Designing a minibinder against UPF0201 protein Hlac_1856

The target is UPF0201 protein Hlac_1856.

Target sequence: MIYSIDVRIEAPVRDTEVTDRVADAIRNVFPDAEPIHEDGRLVAEGHTLDAFSDVLHEQEILDTARRVFLQNSTDEGFDFSLKKQAAFEGVVNFAVGEPDELGEVNVEVRIREPDVEAFIDYVAPETDEGRPVDPVREYGDRVDPEDIDY

Starting binder sequence: SELEDFIKRIAEQHRKELEKAGGNFEEVLKERGVTSPEEAREVFLEIAKENREAFRPLLPFLGLN

The predicted pose of the binder on its target:
């Protein structure tokens, strides 16, 4: 898919923490990120979520991710947070509710093209029996309905 | 002072873990006569090493695995 987005990833680095370990947490789930330390936190900026979407597919967490993205979306984009400990292990685990005292990996996605819902459908498509569903979804590209690989 | 601000930040950032460890971080630092942020950090790491269960989710980020 052709898209145009801005991604900002941020995680706090506490005074007692090793900066490179927090950077590892970011890179383990965002492999292309190049975090820069500023003002007690790491910040990375980018223009793609394809590698992150691959992690969502591999971990079979698309339905949860889709709900989180939609629940935290506006017409400009969406935000989400990941548990820092899980990210260190390369595991996507969304932080919801009250802020974690360990801090979180915070992600802000702003979407110029296509629209927010279409991009969410691309990065975290709906699933059926653990497979992406698309007999009639708006991506436009689909196999014969009788041969749909859901 | 810079040292006092650093100690307060650590104590607040790790309040739950330090409470689980049962010690008073600021009192331990005073008893040892800590004079630099580096020394304060080393004492904090000693407390974390002695109380791994209380600090378990944080250990990889402290470099203590």
């Amino acid at each position: 898919m052709i898209y145009s987005i801005d991604v900002r990833i941020e995680a706090p680095v506490r005074d007692t923490e090793v900066t490179d370990r927090v950077a590892d947490a970011i890179r383990n789930v965002f492999p292309d990120a190049e975090p820069i330390h500023e003002d007690g936190r790491l910040v990375a900026e980018g223009h793609t979520l394809d590698a992150f979407s691959d992690v969502l597919h591999e971990q079979e967490i698309l339905d949860t991710a889709r709900r989180v993205f939609l629940q935290n979306s506006t017409d400009e984009g969406f935000d989400f947070s990941l548990k820092k400990q899980a990210a260190f292990e390369g595991v996507v685990n969304f932080a919801v509710g009250e802020p974690d005292e360990l801090g979180e990996v915070n992600v802000e996605v702003r979407i110029r093209e296509p629209d927010v819902e279409a991009f969410i459908d691309y990065v975290a498509p709906e699933t059926d029996e653990g497979r992406p569903v698309d007999p009639v979804r708006e991506y436009g590209d689909r196999v014969d309905p009788e041969d749909i690989d859901y | 002072s810079e040292l006092e601000d650093f100690i307060k930040r650590i104590a607040e950032q790790h309040r739950k873990e330090l409470e689980k460890a049962g010690g008073n971080f600021e009192e331990v630092l005073k008893e040892r006569g800590v004079t630099s942020p580096e020394e304060a950090r080393e004492v904090f790491l000693e407390i974390a090493k002695e109380n791994r269960e209380a600090f378990r989710p944080l250990l990889p980020f402290l470099g203590l695995n």

All structures and outcomes here are computed predictions, and none has been tested by experiment.

1. Problem: How does the starting binder, our first incumbent, respond to F to R at position 6 and G to W at position 63? Solution: The pair is predicted to be very damaging. In the incumbent, F6 in helix 1 rests against target D15, while G63, in a loop, grazes target V18 and R21. The new design cannot be placed reliably, so neither change can be singled out.

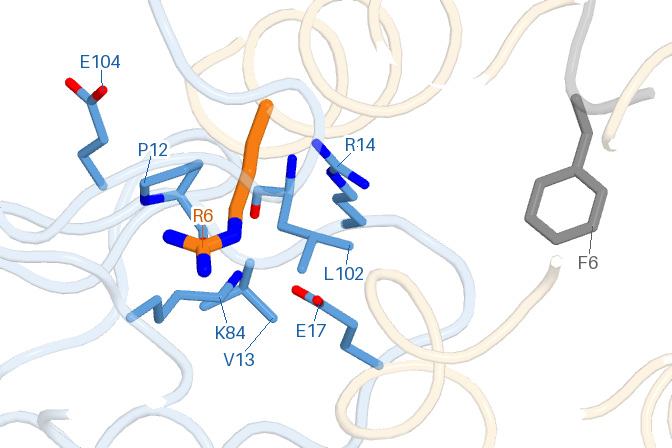
F to R at position 6, overlaid on the incumbent's pose near target R14 and E17, with the old side chain gray, the new one orange and target residues blue. In every panel, a dashed line is a polar contact in that particular model; a bond that most other predictions lack is treated as absent in the text.

2. Problem: What follows from L to F at position 58 and L to M at position 62, both in helix 4? Solution: They are predicted to be tolerated, with no real gain, and the incumbent stays. F58 keeps the contact with target L102 and adds target E101, while M62 still touches target T16. Binder Q13 loses its hydrogen bond to target D15. Both replacements are hydrophobic, which may preserve the packing.

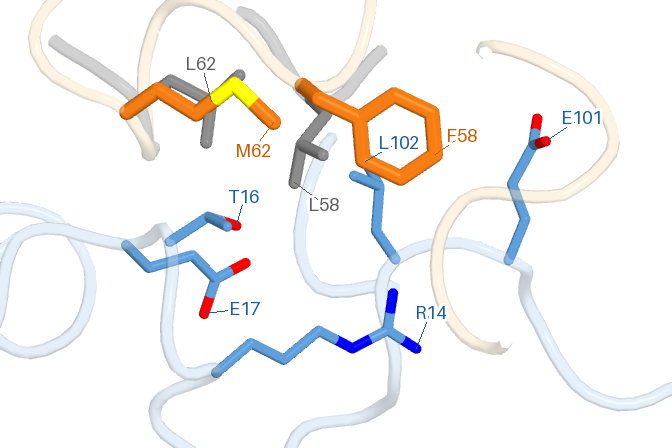
L to F at position 58 and L to M at position 62, with target T16, E101 and L102.

3. Problem: What about L to R at position 58 alone? Solution: This design is predicted to bind much worse and is dropped. A charged side chain replaces a hydrophobic one that lies against target L102, but the model finds no dependable arrangement to show what the arginine does.

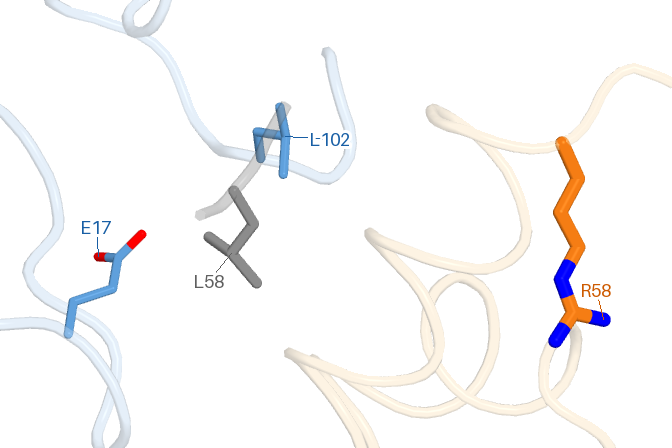
L to R at position 58, overlaid on the incumbent's pose near target E17 and L102.

4. Problem: How do H to Y at position 14 and P to W at position 60 fare? Solution: The design is far inferior by the score. In the incumbent, H14 in helix 1 hydrogen-bonds to target T16. P60 in helix 4 touches target F88 and hydrogen-bonds through its backbone to target R21. Either larger ring might disturb these contacts, but the new complex is too uncertain to tell.

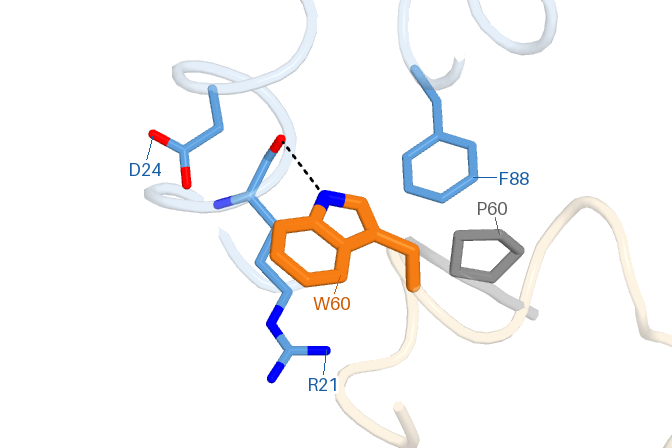
P to W at position 60, with target R21, D24 and F88.

5. Problem: What does F to W at position 61 do? Solution: It is predicted to destabilize the complex severely. F61 in helix 4 sits among target E17, R21, V22, A25, K84, Q85 and F88, and makes a backbone hydrogen bond with target V18. With W61, no convincing binding mode emerges. The pocket may be too tight for tryptophan's double ring.

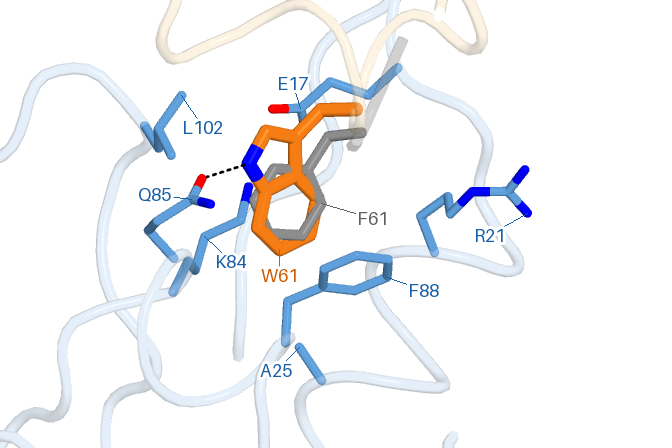
F to W at position 61, with target R21, A25, K84, Q85 and F88.

6. Problem: What happens with Q to N at position 13 and F to L at position 61? Solution: The design is a better predicted binder and becomes the incumbent. N13 in helix 1 stays against target R14 but loses the hydrogen bond to target D15. L61 keeps the backbone bond and most of the pocket, giving up target E17 and A25. Elsewhere, binder H14 reaches target L102, binder R15 forms a salt bridge with target E101, and binder L58 meets target Q85. A subtle repositioning may explain the gain, which cannot be credited to either change alone.

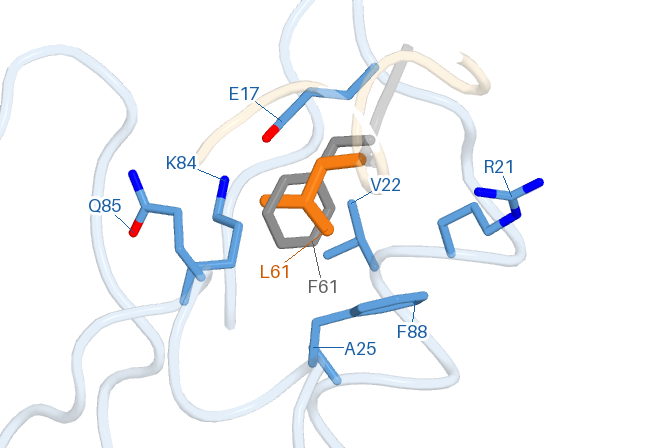
F to L at position 61, with target R21, V22, K84, Q85 and F88.

7. Problem: How does L to R at position 58 fare in this incumbent? Solution: It is predicted to be highly damaging and is discarded. L58 here lies against target Q85 and L102. With arginine, the binder's placement is again unreliable, so the contacts offer no explanation.

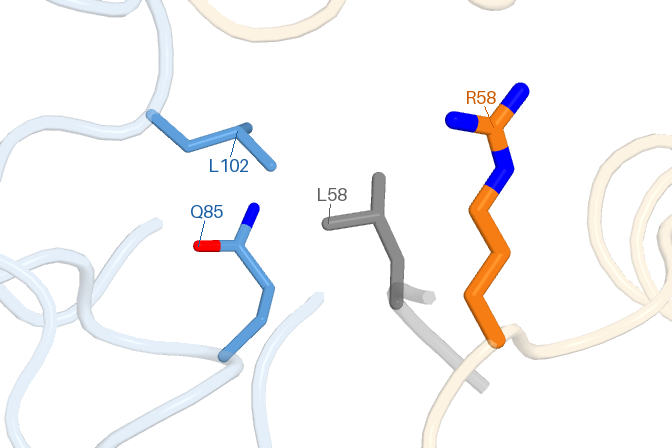
L to R at position 58, overlaid on the incumbent's pose near target Q85 and L102.

8. Problem: What comes of E to G at position 12 and G to I at position 23? Solution: The pair is predicted to be advantageous, and both changes carry forward. Position 12 in helix 1 only brushes target E101, before and after, and position 23 in a loop has no lasting target contact. The contacts therefore do not explain the gain. Removing a negative charge near target E101 might help, as might an effect on the binder's own fold.

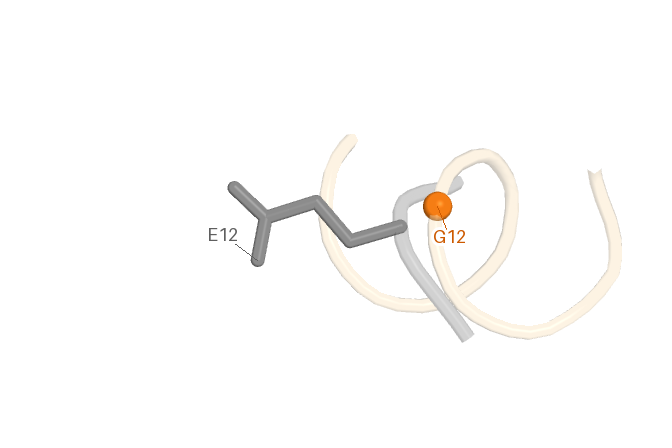
E to G at position 12, with no target residue near enough to draw.

9. Problem: What is the effect of F to R at position 6 with G to E at position 63? Solution: The design is predicted to bind far worse, so the incumbent stands. R6 adds a salt bridge to target D15, and E63 touches target V18 and makes a backbone hydrogen bond with target T16. However, binder L61 loses target V22, binder L62 loses target E17, and the binder's own E17 approaches the like-charged target E101. Those costs may outweigh the new bonds.

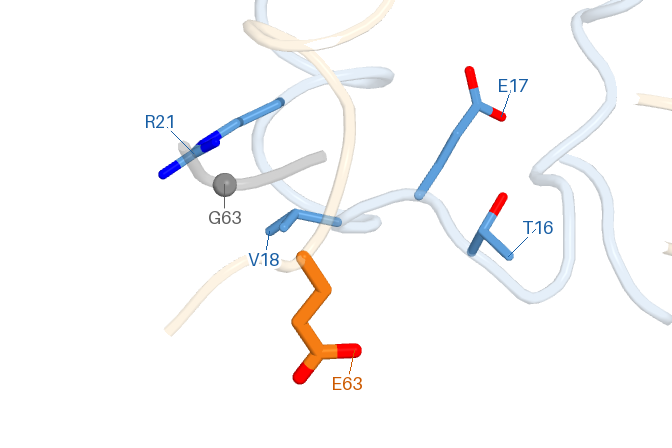
G to E at position 63, with target T16, E17, V18 and R21.

10. Problem: How does H to F at position 14 perform? Solution: It gives a much poorer predicted binder, with no trustworthy docked structure. H14 touches target T16 and L102 and hydrogen-bonds to that threonine, which a phenylalanine side chain cannot do. The design containing Y14 also fares badly, suggesting that histidine's size and hydrogen-bonding geometry both matter.

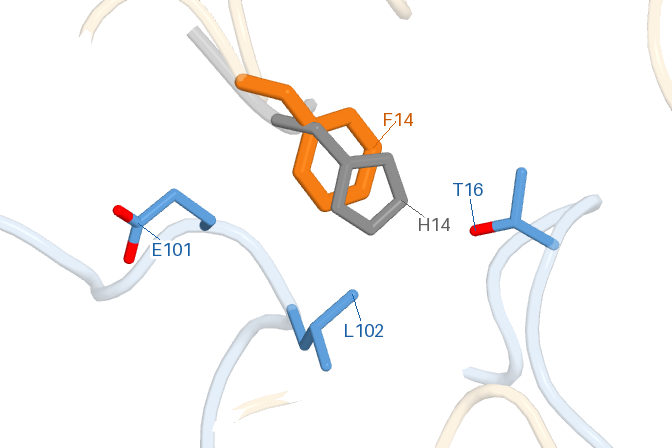
H to F at position 14, with target T16, E101 and L102.

11. Problem: What results from L to Y at position 61? Solution: The design is greatly inferior by the score. Y61 keeps the pocket contacts, adds target E17 and A25, and hydrogen-bonds to the backbone of target K84. Meanwhile, binder L58 loses target Q85 and binder L62 loses target E17. Since phenylalanine fits here, the added hydroxyl may be costly to bury or need too much room.

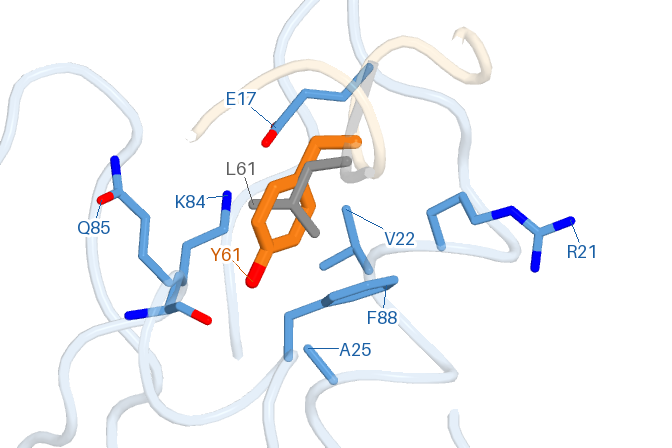
L to Y at position 61, with target R21, V22, A25, K84 and F88.

12. Problem: How does the binder take L to E at position 62 and G to K at position 63? Solution: Together they are predicted to destabilize the complex greatly, leaving its geometry unresolved. L62 lies against target T16 and E17, so glutamate would trade hydrophobic packing for possible repulsion. Lysine would bring positive charge near target R21. Either could be responsible.

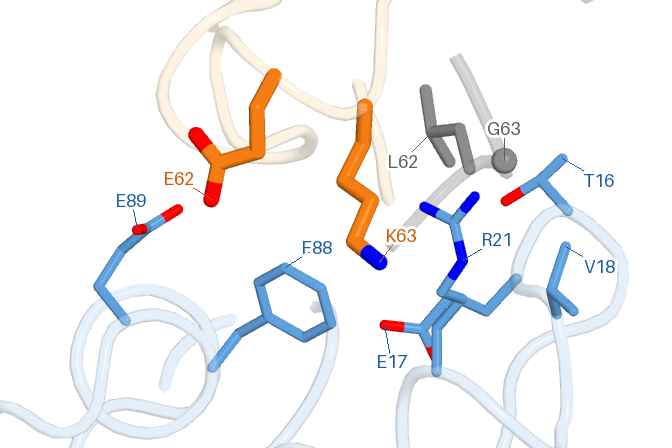
L to E at position 62 and G to K at position 63, overlaid on the incumbent's pose near target T16, E17 and R21.

13. Problem: What about F to D at position 44, in helix 3? Solution: This change is predicted to be very damaging. D44 still touches target T16, and binder K16 gains a salt bridge with target D100, but binder H14 loses target L102 and binder L61 loses target R21. A small charged group probably replaces the ring poorly, both against the threonine and within the binder.

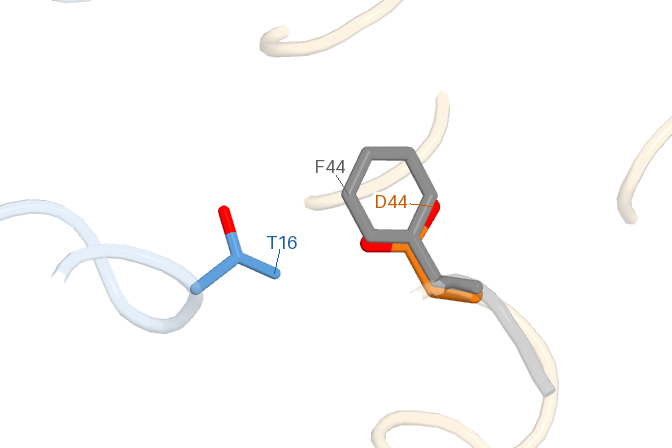
F to D at position 44, with target T16.

14. Problem: What do R to L at position 41 and L to V at position 62 do? Solution: The design is predicted to bind about as well, and the incumbent remains. In helix 3, R41's hydrogen bond to the backbone of target D15 gives way to L41 resting on target T16. V62 keeps target T16 but loses target E17, and binder L58 loses target Q85. Hydrophobic cover of the threonine may offset these losses.

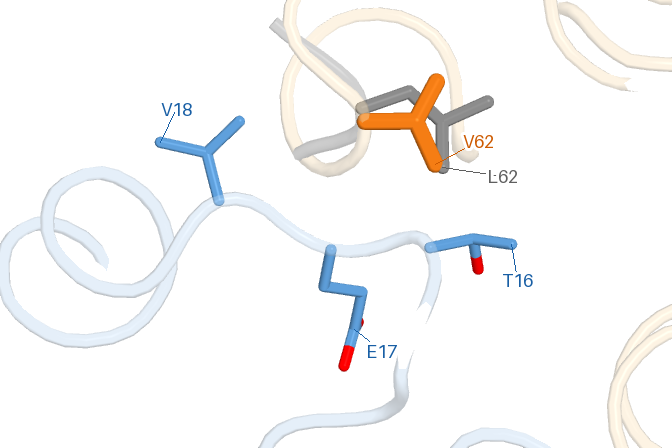
L to V at position 62, with target T16, E17 and V18.

15. Problem: How do R to A at position 56 and L to F at position 61 compare with the incumbent? Solution: They are roughly level by the score and are not kept. Position 56 in helix 4 makes no persistent target contact either way. F61 regains target E17 and A25, while binder L58 loses target Q85 and binder L62 loses target E17. The pocket seems to accept leucine and phenylalanine similarly, which cautions against crediting design 6 to leucine alone.

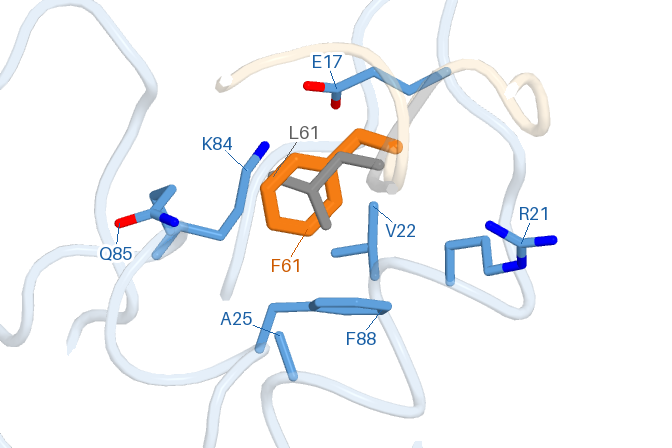
L to F at position 61, with target E17, V22, A25 and F88.

16. Problem: What does L to R at position 58 do in the present incumbent? Solution: It is predicted to bind far better and becomes the incumbent. R58 gives up target Q85, keeps target L102, and forms salt bridges with target D100 and E101. Binder K16 also gains contact with target E101. Arginine's long stem and positive tip plausibly suit this partly hydrophobic, acidic loop. Yet the same change fares very badly in design 7, which differs only at positions 12 and 23. The benefit apparently depends on G12, I23 or both, for reasons the contacts do not reveal.

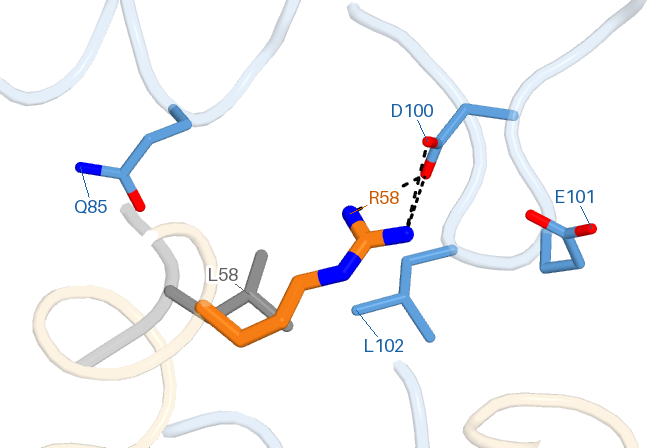
L to R at position 58, with target Q85, D100, E101 and L102.

Design 16 is the best overall and a far better predicted binder than the start, with a confidently modelled interface. It carries E to G at position 12, Q to N at position 13, G to I at position 23, L to R at position 58 and F to L at position 61.

Final binder sequence: SELEDFIKRIAGNHRKELEKAGINFEEVLKERGVTSPEEAREVFLEIAKENREAFRPRLPLLGLN

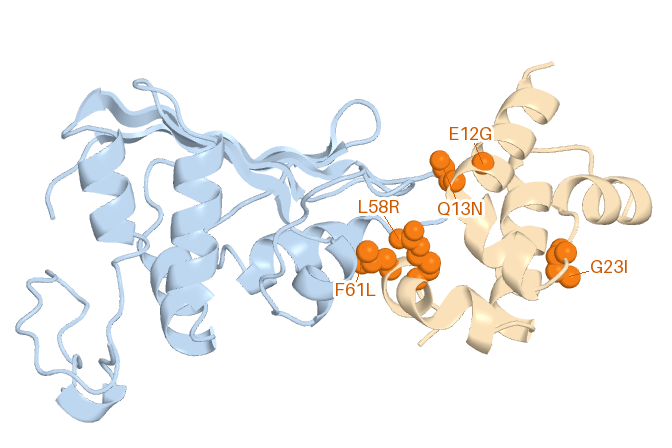
The final complex, with the target pale blue, the binder pale orange and side chains that differ from the start as orange spheres.

For this target, the predictions favor leucine or phenylalanine at binder position 61, in the pocket lined by target R21, V22, K84, Q85 and F88. Around target T16, they favor binder H14, F44 and a hydrophobic residue at position 62. Positive binder side chains meet the target's acids: R9 pairs with D15, R15 and K16 with E101, and R58 with D100 and E101, although R58 is favored only alongside G12 and I23.

The predictions argue against tryptophan or tyrosine at binder position 61, phenylalanine at 14 and aspartate at 44. Binder F6, P60 and G63 are safest left alone, though their replacements appear only in paired changes. An added hydrogen bond or salt bridge does not by itself make a better predicted binder.